The target is a bacterial thioesterase.

Target sequence: MANETATYRGWKKLPDNRLGHALFSVGMIARVPYFGTVVPNVVRLEPGLCEVTAPKWFGIHNHLGTFHAIAACNLAEVAMGMLSEATVPTSHRWIPKAMNVQYLAKAESGLRAVAKLERIPDFAAVTEGTEMVVPISIYDKHGVEVVHADITTWVTPK

Starting minibinder, the first template: DEDFFFSKEAIKKIGQIGEKLLEKRGLDPEDAVEDFSDDDDPIGLIVFKVAMEAAKIYFKEKNQ

Modelled complex:
Amino acid sequence: MANETATYRGWKKLPDNRLGHALFSVGMIARVPYFGTVVPNVVRLEPGLCEVTAPKWFGIHNHLGTFHAIAACNLAEVAMGMLSEATVPTSHRWIPKAMNVQYLAKAESGLRAVAKLERIPDFAAVTEGTEMVVPISIYDKHGVEVVHADITTWVTPK
Amino acid sequence: DEDFFFSKEAIKKIGQIGEKLLEKRGLDPEDAVEDFSDDDDPIGLIVFKVAMEAAKIYFKEKNQ
């Protein structure tokens, strides 16, 4: 609590409405432009949790009108990245190490990605390196999970 | 007070610009719930473009 990340403090200062969420997301894209390719909108952020939506639009869907599978993976990366930025303290750094993804159903609408840790690691006890696995569930507009991803991050002291 | 990308002053001023841009398009900036977008003209894309434009306007004026 006293050691909240700068990213989480910044999130809390923004209005909790569509404009504030969009402003946070624009700031994120200024740092990581590739995330912009899915037009992400971070709608919830706290230590250990990130929810991000992405619309289905012409630039993102495949020739059959479904949300492109690789774009969904990029959305999972957004959710993992923002969760990690809100969770991993400045005493440590993180990088992605691996991604495992399962395509469970057709993605025929805009999507909501939910990244949630069951337990936040005790980073003070991490003196060499540790894996932090971030599970991400991606839902369509009907609440159906269309993609599941587990992204393994490598967390080390600075 | 170093926040994500924006100072408190920048958040306030960019927010004011964005509110006006949303209102011009008939959209309510105070809606809290993110909705899923339609396939052809998603509101999420529109709101995203408005936020980008508001930020661009703020930084252009700041550099004068």
């Amino acid at each position: 609590m006293a050691n909240e990340t700068a990213t989480y403090r910044g999130w809390k200062k923004l209005p909790d409405n569509r404009l504030g969420h969009a402003l946070f997301s624009v700031g994120m894209i200024a740092r990581v432009p590739y995330f912009g390719t899915v037009v992400p909108n971070v709608v919830r952020l706290e230590p250990g949790l990130c929810e991000v939506t992405a619309p289905k639009w012409f630039g993102i869907h495949n020739h059959l009108g479904t949300f492109h599978a690789i774009a969904a993976c990029n959305l999972a990366e957004v959710a993992m990245g923002m969760l990690s930025e809100a969770t991993v303290p400045t005493s440590h750094r993180w990088i992605p190490k691996a991604m495992n993804v399962q395509y469970l159903a057709k993605a025929e609408s805009g999507l909501r990605a939910v990244a949630k840790l069951e337990r936040i690691p005790d980073f003070a006890a991490v003196t060499e390196g540790t894996e932090m696995v971030v599970p991400i569930s991606i839902y369509d507009k009907h609440g159906v999970e269309v993609v599941h991803a587990d992204i393994t991050t490598w967390v080390t002291p600075k | 007070d170093e926040d994500f990308f924006f100072s408190k002053e920048a958040i306030k001023k960019i927010g004011q610009i964005g509110e006006k841009l949303l209102e011009k398009r008939g959209l309510d900036p105070e809606d809290a719930v993110e909705d899923f977008s339609d396939d052809d003209d998603p509101i999420g894309l529109i709101v995203f473009k408005v936020a980008m434009e508001a930020a661009k306007i703020y930084f252009k004026e700041k550099n004068q």

Every structure and binding outcome here is computed, not measured.

The first variant carries L27G, D39P and A51L and is a poorer predicted binder. In the template, binder D39 forms a salt bridge with target K56, A51 rests on target A22, and L27 grazes target R18. The variant cannot be placed reliably, so its contacts are unknown and no single edit takes the blame.

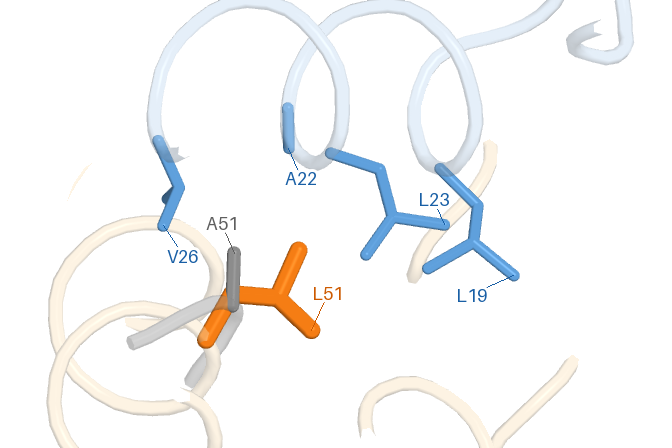
A51L, with the old side chain in gray, the new one in orange, and target L19, A22, L23 and V26 in blue. The close-ups each come from a single predicted structure, whose polar contacts are dashed; the description keeps to bonds found in a majority of the models.

With D3E, P29V and A51L, computed binding goes down. Binder D3 only brushes target A6 and R9, while the P29 backbone hydrogen-bonds to target N17. Removing proline may loosen that loop, but there is no dependable model of the new complex to check.

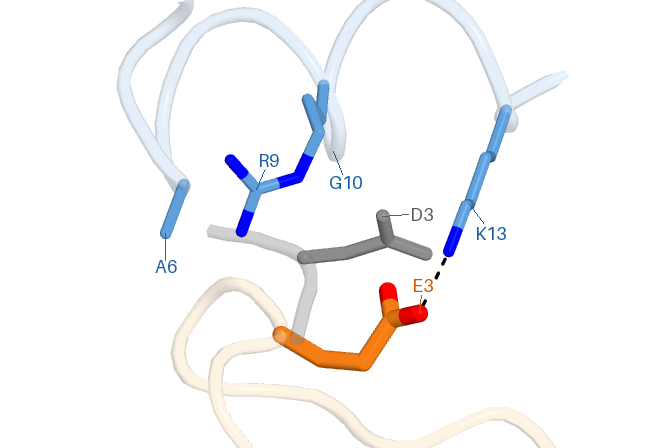
D3E beside target A6, R9, G10 and K13.

The combination of F5V, P29Y and I43Y is disfavored by the calculation. Binder F5 lies against target G27, M28 and R31, and I43 just reaches target R18. Valine would probably cover less of the helical surface than phenylalanine, although the variant's placement is too uncertain to show this.

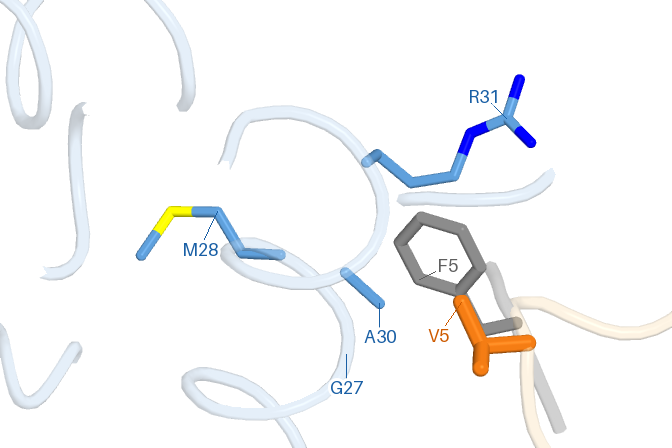
F5V with target G27, M28, A30 and R31.

P29W, E34H and A51Y together give a predicted loss. Binder E34 has no stable contact to give up, whereas the other edits put large rings where small residues meet target N17 and A22. Crowding is plausible, but again no trustworthy pose emerges.

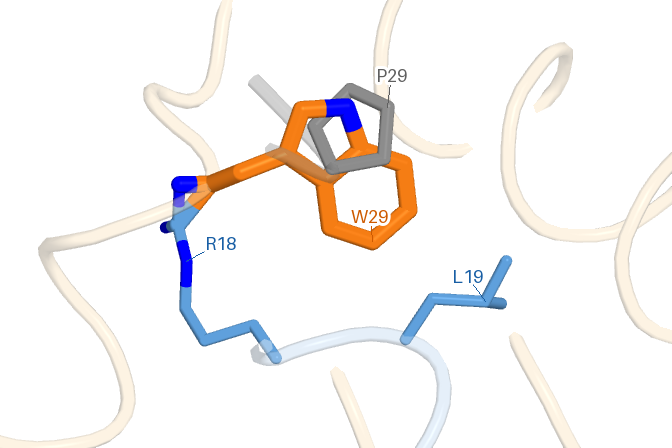
P29W near target R18 and L19.

For D31A, E34K and A51L, predicted affinity decreases. Binder D31 holds target R18 through packing, a salt bridge and a hydrogen bond between backbones. Alanine cannot supply the charge, but with the new pose unresolved, the cause stays open. The starting design remains the template.

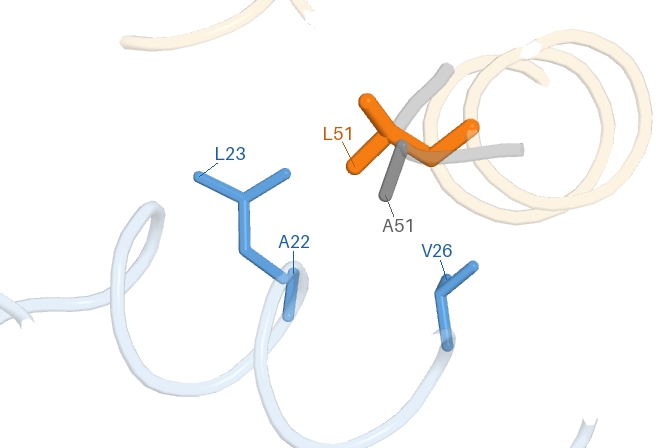
A51L facing target A22, L23 and V26.

The variant with V33E, S37V and G44Q is a far better predicted binder. Binder V33 and G44 have no steady contacts, and S37 only skims target G110. Now E33 lies against target R18 and H21 and hydrogen-bonds to target H21 and N41. Binder V37 meets target P55 and makes backbone hydrogen bonds with target K56 and G110. From the second helix, Q44 reaches target N41 and bonds to the backbone of target V39.

Engaging three nearly idle positions seems to outweigh the losses, which include the salt bridge from binder D1 to target K13. All three edits pass into the template.

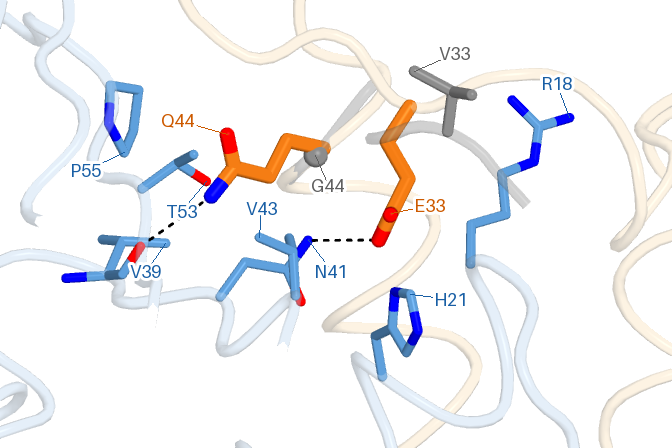
V33E and G44Q among target R18, H21, V39 and N41, with the old binder laid onto the new pose.

I11F, D31A and A51L leave computed binding about level, and the template stays. Binder position 11 trades target L14 for L23. Binder A31 loses the salt bridge to target R18 but packs against it and bonds to its backbone, while L51 touches target A22 and L23 just as alanine does. In this combination, both the missing charge and the leucine appear tolerable.

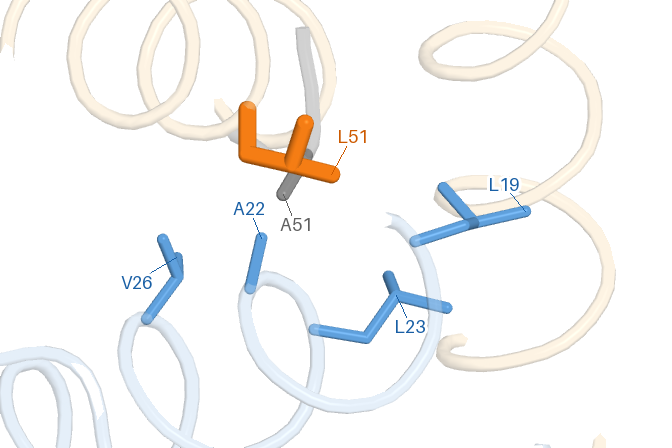
A51L against target L19, A22, L23 and V26.

With F5G, D28W and P29H, predicted affinity decreases sharply. Binder F5 spans target F24, G27, M28 and R31, whereas glycine scarcely reaches the last of these. W28 finds target N17 and L19, but the backbone hydrogen bonds from binder positions 28 and 29 to target R18 disappear. Either the missing ring or the altered loop could be responsible.

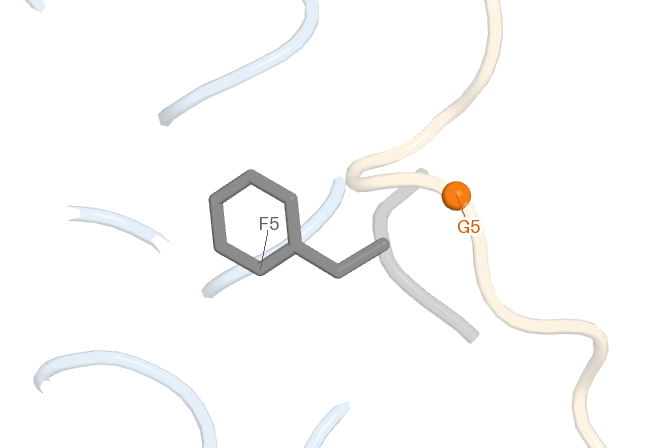
F5G, with the old binder laid onto the new pose and no target residue close enough to draw.

E9K, V50I and A51L produce a large predicted loss. Neither K9 nor I50 of the binder makes a lasting contact, and L51 adds target V26 to its neighbors. Elsewhere, binder I11, I14 and L22 lose their hold on target L14, L23 and L19, respectively. This suggests that the edits disturb how the first helix sits, at a cost the added contact does not repay.

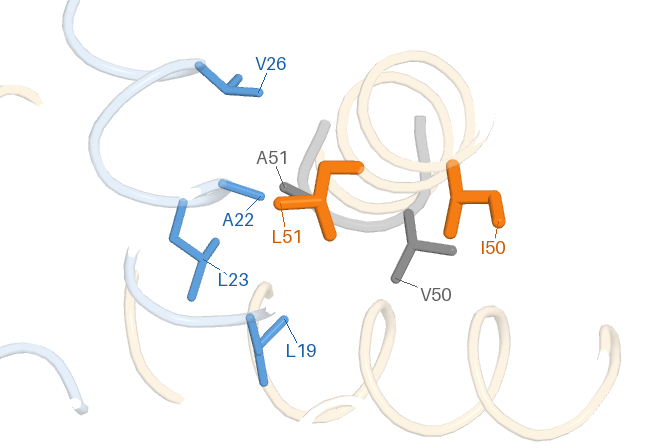
A51L and V50I near target L19, A22, L23 and V26.

The variant combining D28Y, F36I and D38F is strongly disfavored by the calculation. Binder F36 covers target L111, R112, D140 and K141, while isoleucine keeps only a glancing contact with target R112. Y28 loses the backbone hydrogen bond to target R18, and position 38 moves from target K56 to K141. The pose also shifts, so the lost aromatic packing may be only part of the cause.

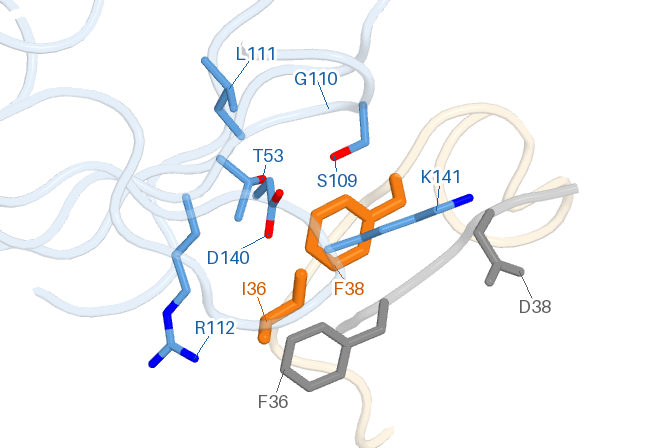
F36I and D38F by target L111, R112, D140 and K141, with the old binder superposed on the new pose.

With I11Y, E33V and D39P, computed binding goes up. Binder Y11 keeps target L14, adds target L23 and hydrogen-bonds to its backbone, a dual role suited to a ring bearing a hydroxyl. P39 settles against target T53, G110, L111 and K141, where aspartate only grazed target K56. V33 gives up the glutamate's hydrogen bonds but touches target N17, R18 and H21.

The pose shifts, and binder F4 and F5 gain contacts too. All three edits enter the template, though not all need be helpful.

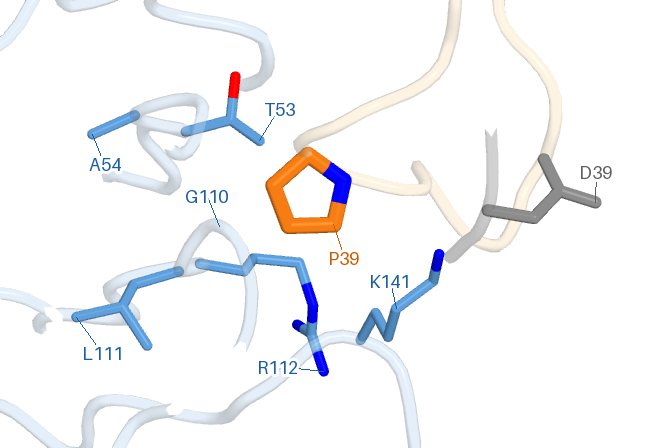
D39P beside target T53, G110, L111 and K141, with the old binder superposed on the new pose.

F4L, L22K and D38S make a much poorer predicted binder. In the template, F4 nestles among target A6, T7, G10 and F24, L22 meets target L19, and D38 hardly engages. Shrinking the aromatic residue and putting a charge beside a target leucine could both hurt, but the variant has no reliable pose to confirm either.

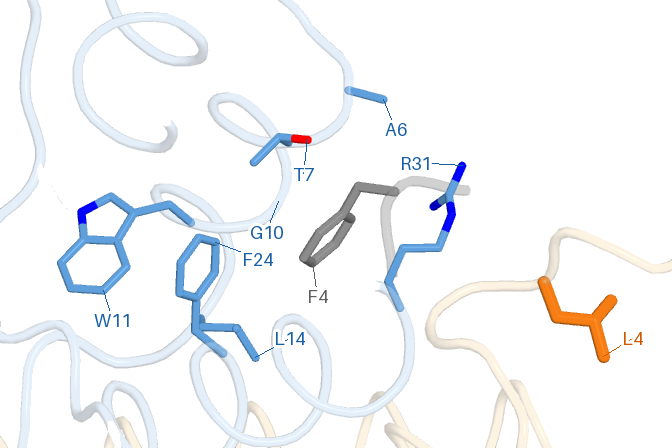
F4L among target A6, T7, G10 and F24, with the variant laid onto the template's pose.

Predicted affinity decreases with F6W, F36D and V37T. Binder W6 covers the same target V26, G27 and A30 as phenylalanine. D36 abandons a faint contact with target R112 and K141 to hydrogen-bond with target H21 and N41, and position 37 moves from target V43 and T53 to R112. Meanwhile binder D31 loses its salt bridge and backbone bond to target R18, so the new bonds may come at the price of a rearranged loop.

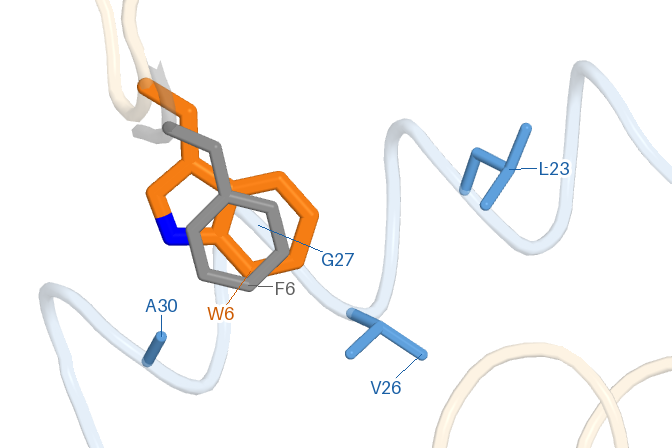
F6W over target L23, V26, G27 and A30.

For G18L, F36W and F48Y, computed binding goes down steeply. Binder L18 gains packing against target L19, A22, L23 and V26, and W36 stays peripheral. However, F48 contacts target V26, I29, V39 and N41, while Y48 reaches only target G36 and V39. The pose changes and binder F4 and F5 lose contacts, suggesting that the added bulk or hydroxyl displaces the binder.

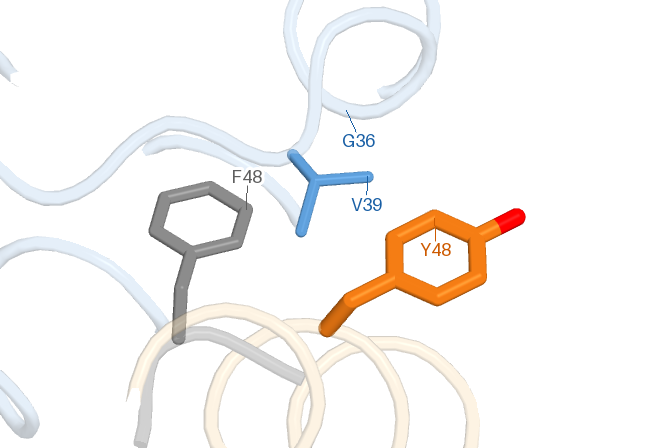
F48Y near target G36 and V39, with the old binder laid onto the new pose.

A32L, D38Q and F48N leave predicted affinity essentially unchanged, so the template is kept. Binder N48 exchanges the ring's hydrophobic contacts for one with target A22 and a hydrogen bond to target N41. L32 engages target N17, L19 and the R18 backbone, where alanine made little contact, and Q38 remains marginal. These gains may offset the missing ring.

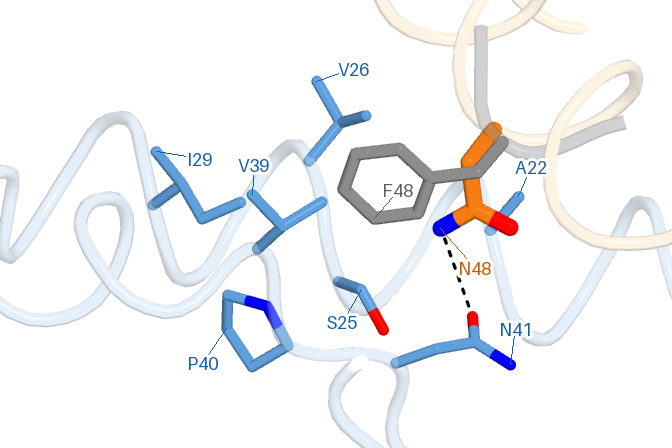
F48N among target A22, V26, I29, V39 and N41.

L27I, V33E and V47T bring a predicted gain. Binder position 27 has no steady contact before or after, and T47 lies against target R18 and L19 as valine does. E33 regains a hydrogen bond to target H21 and packs against target R18, H21 and V43, although binder D31 and D41 lose their salt bridges to target R18. Glutamate is the most visible change, but its effect is not isolated. All three edits are kept.

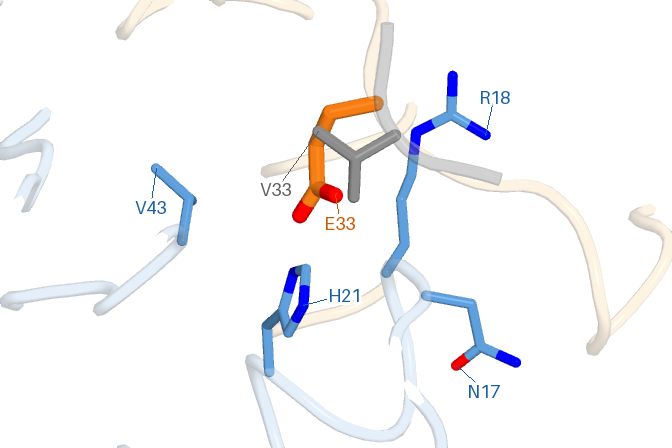
V33E beside target N17, R18, H21 and V43.

This last template is the best of the series and a far better predicted binder than the start. It carries I11Y, L27I, V33E, S37V, D39P, G44Q and V47T.

Final sequence: DEDFFFSKEAYKKIGQIGEKLLEKRGIDPEDAEEDFVDPDDPIQLITFKVAMEAAKIYFKEKNQ

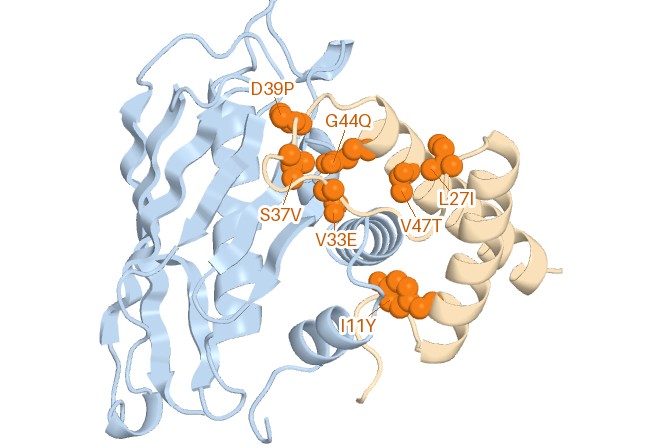
The final complex, with the target in pale blue, the binder in pale orange and side chains that differ from the start as orange spheres.

The predictions favor a binder that covers the target's helical surface with aromatic and other nonpolar side chains. Binder F4, F5 and F6 span the region around target T7, F24, G27 and R31, Y11 combines packing with a hydrogen bond at target L23, and L22 meets target L19. On the binder's second helix, F48, A51 and M52 cover the patch around target A22 and V26, though asparagine at 48 is tolerated in one combination.

Toward the target's strands and loops, the favored designs mix hydrogen bonding with compact packing. They place glutamate at 33 for target H21, glutamine at 44 for target T53, and valine at 37 and proline at 39 against that same threonine, while the binder backbone at 31 and 32 holds target R18.

The calculation disfavors variants that shrink binder F4 or F5, put a charge at 22, replace P29 or F36, or enlarge 18 and 48 together, and no variant with a larger residue at 51 comes out ahead. Because every variant changes three positions, these preferences are inferences from combinations.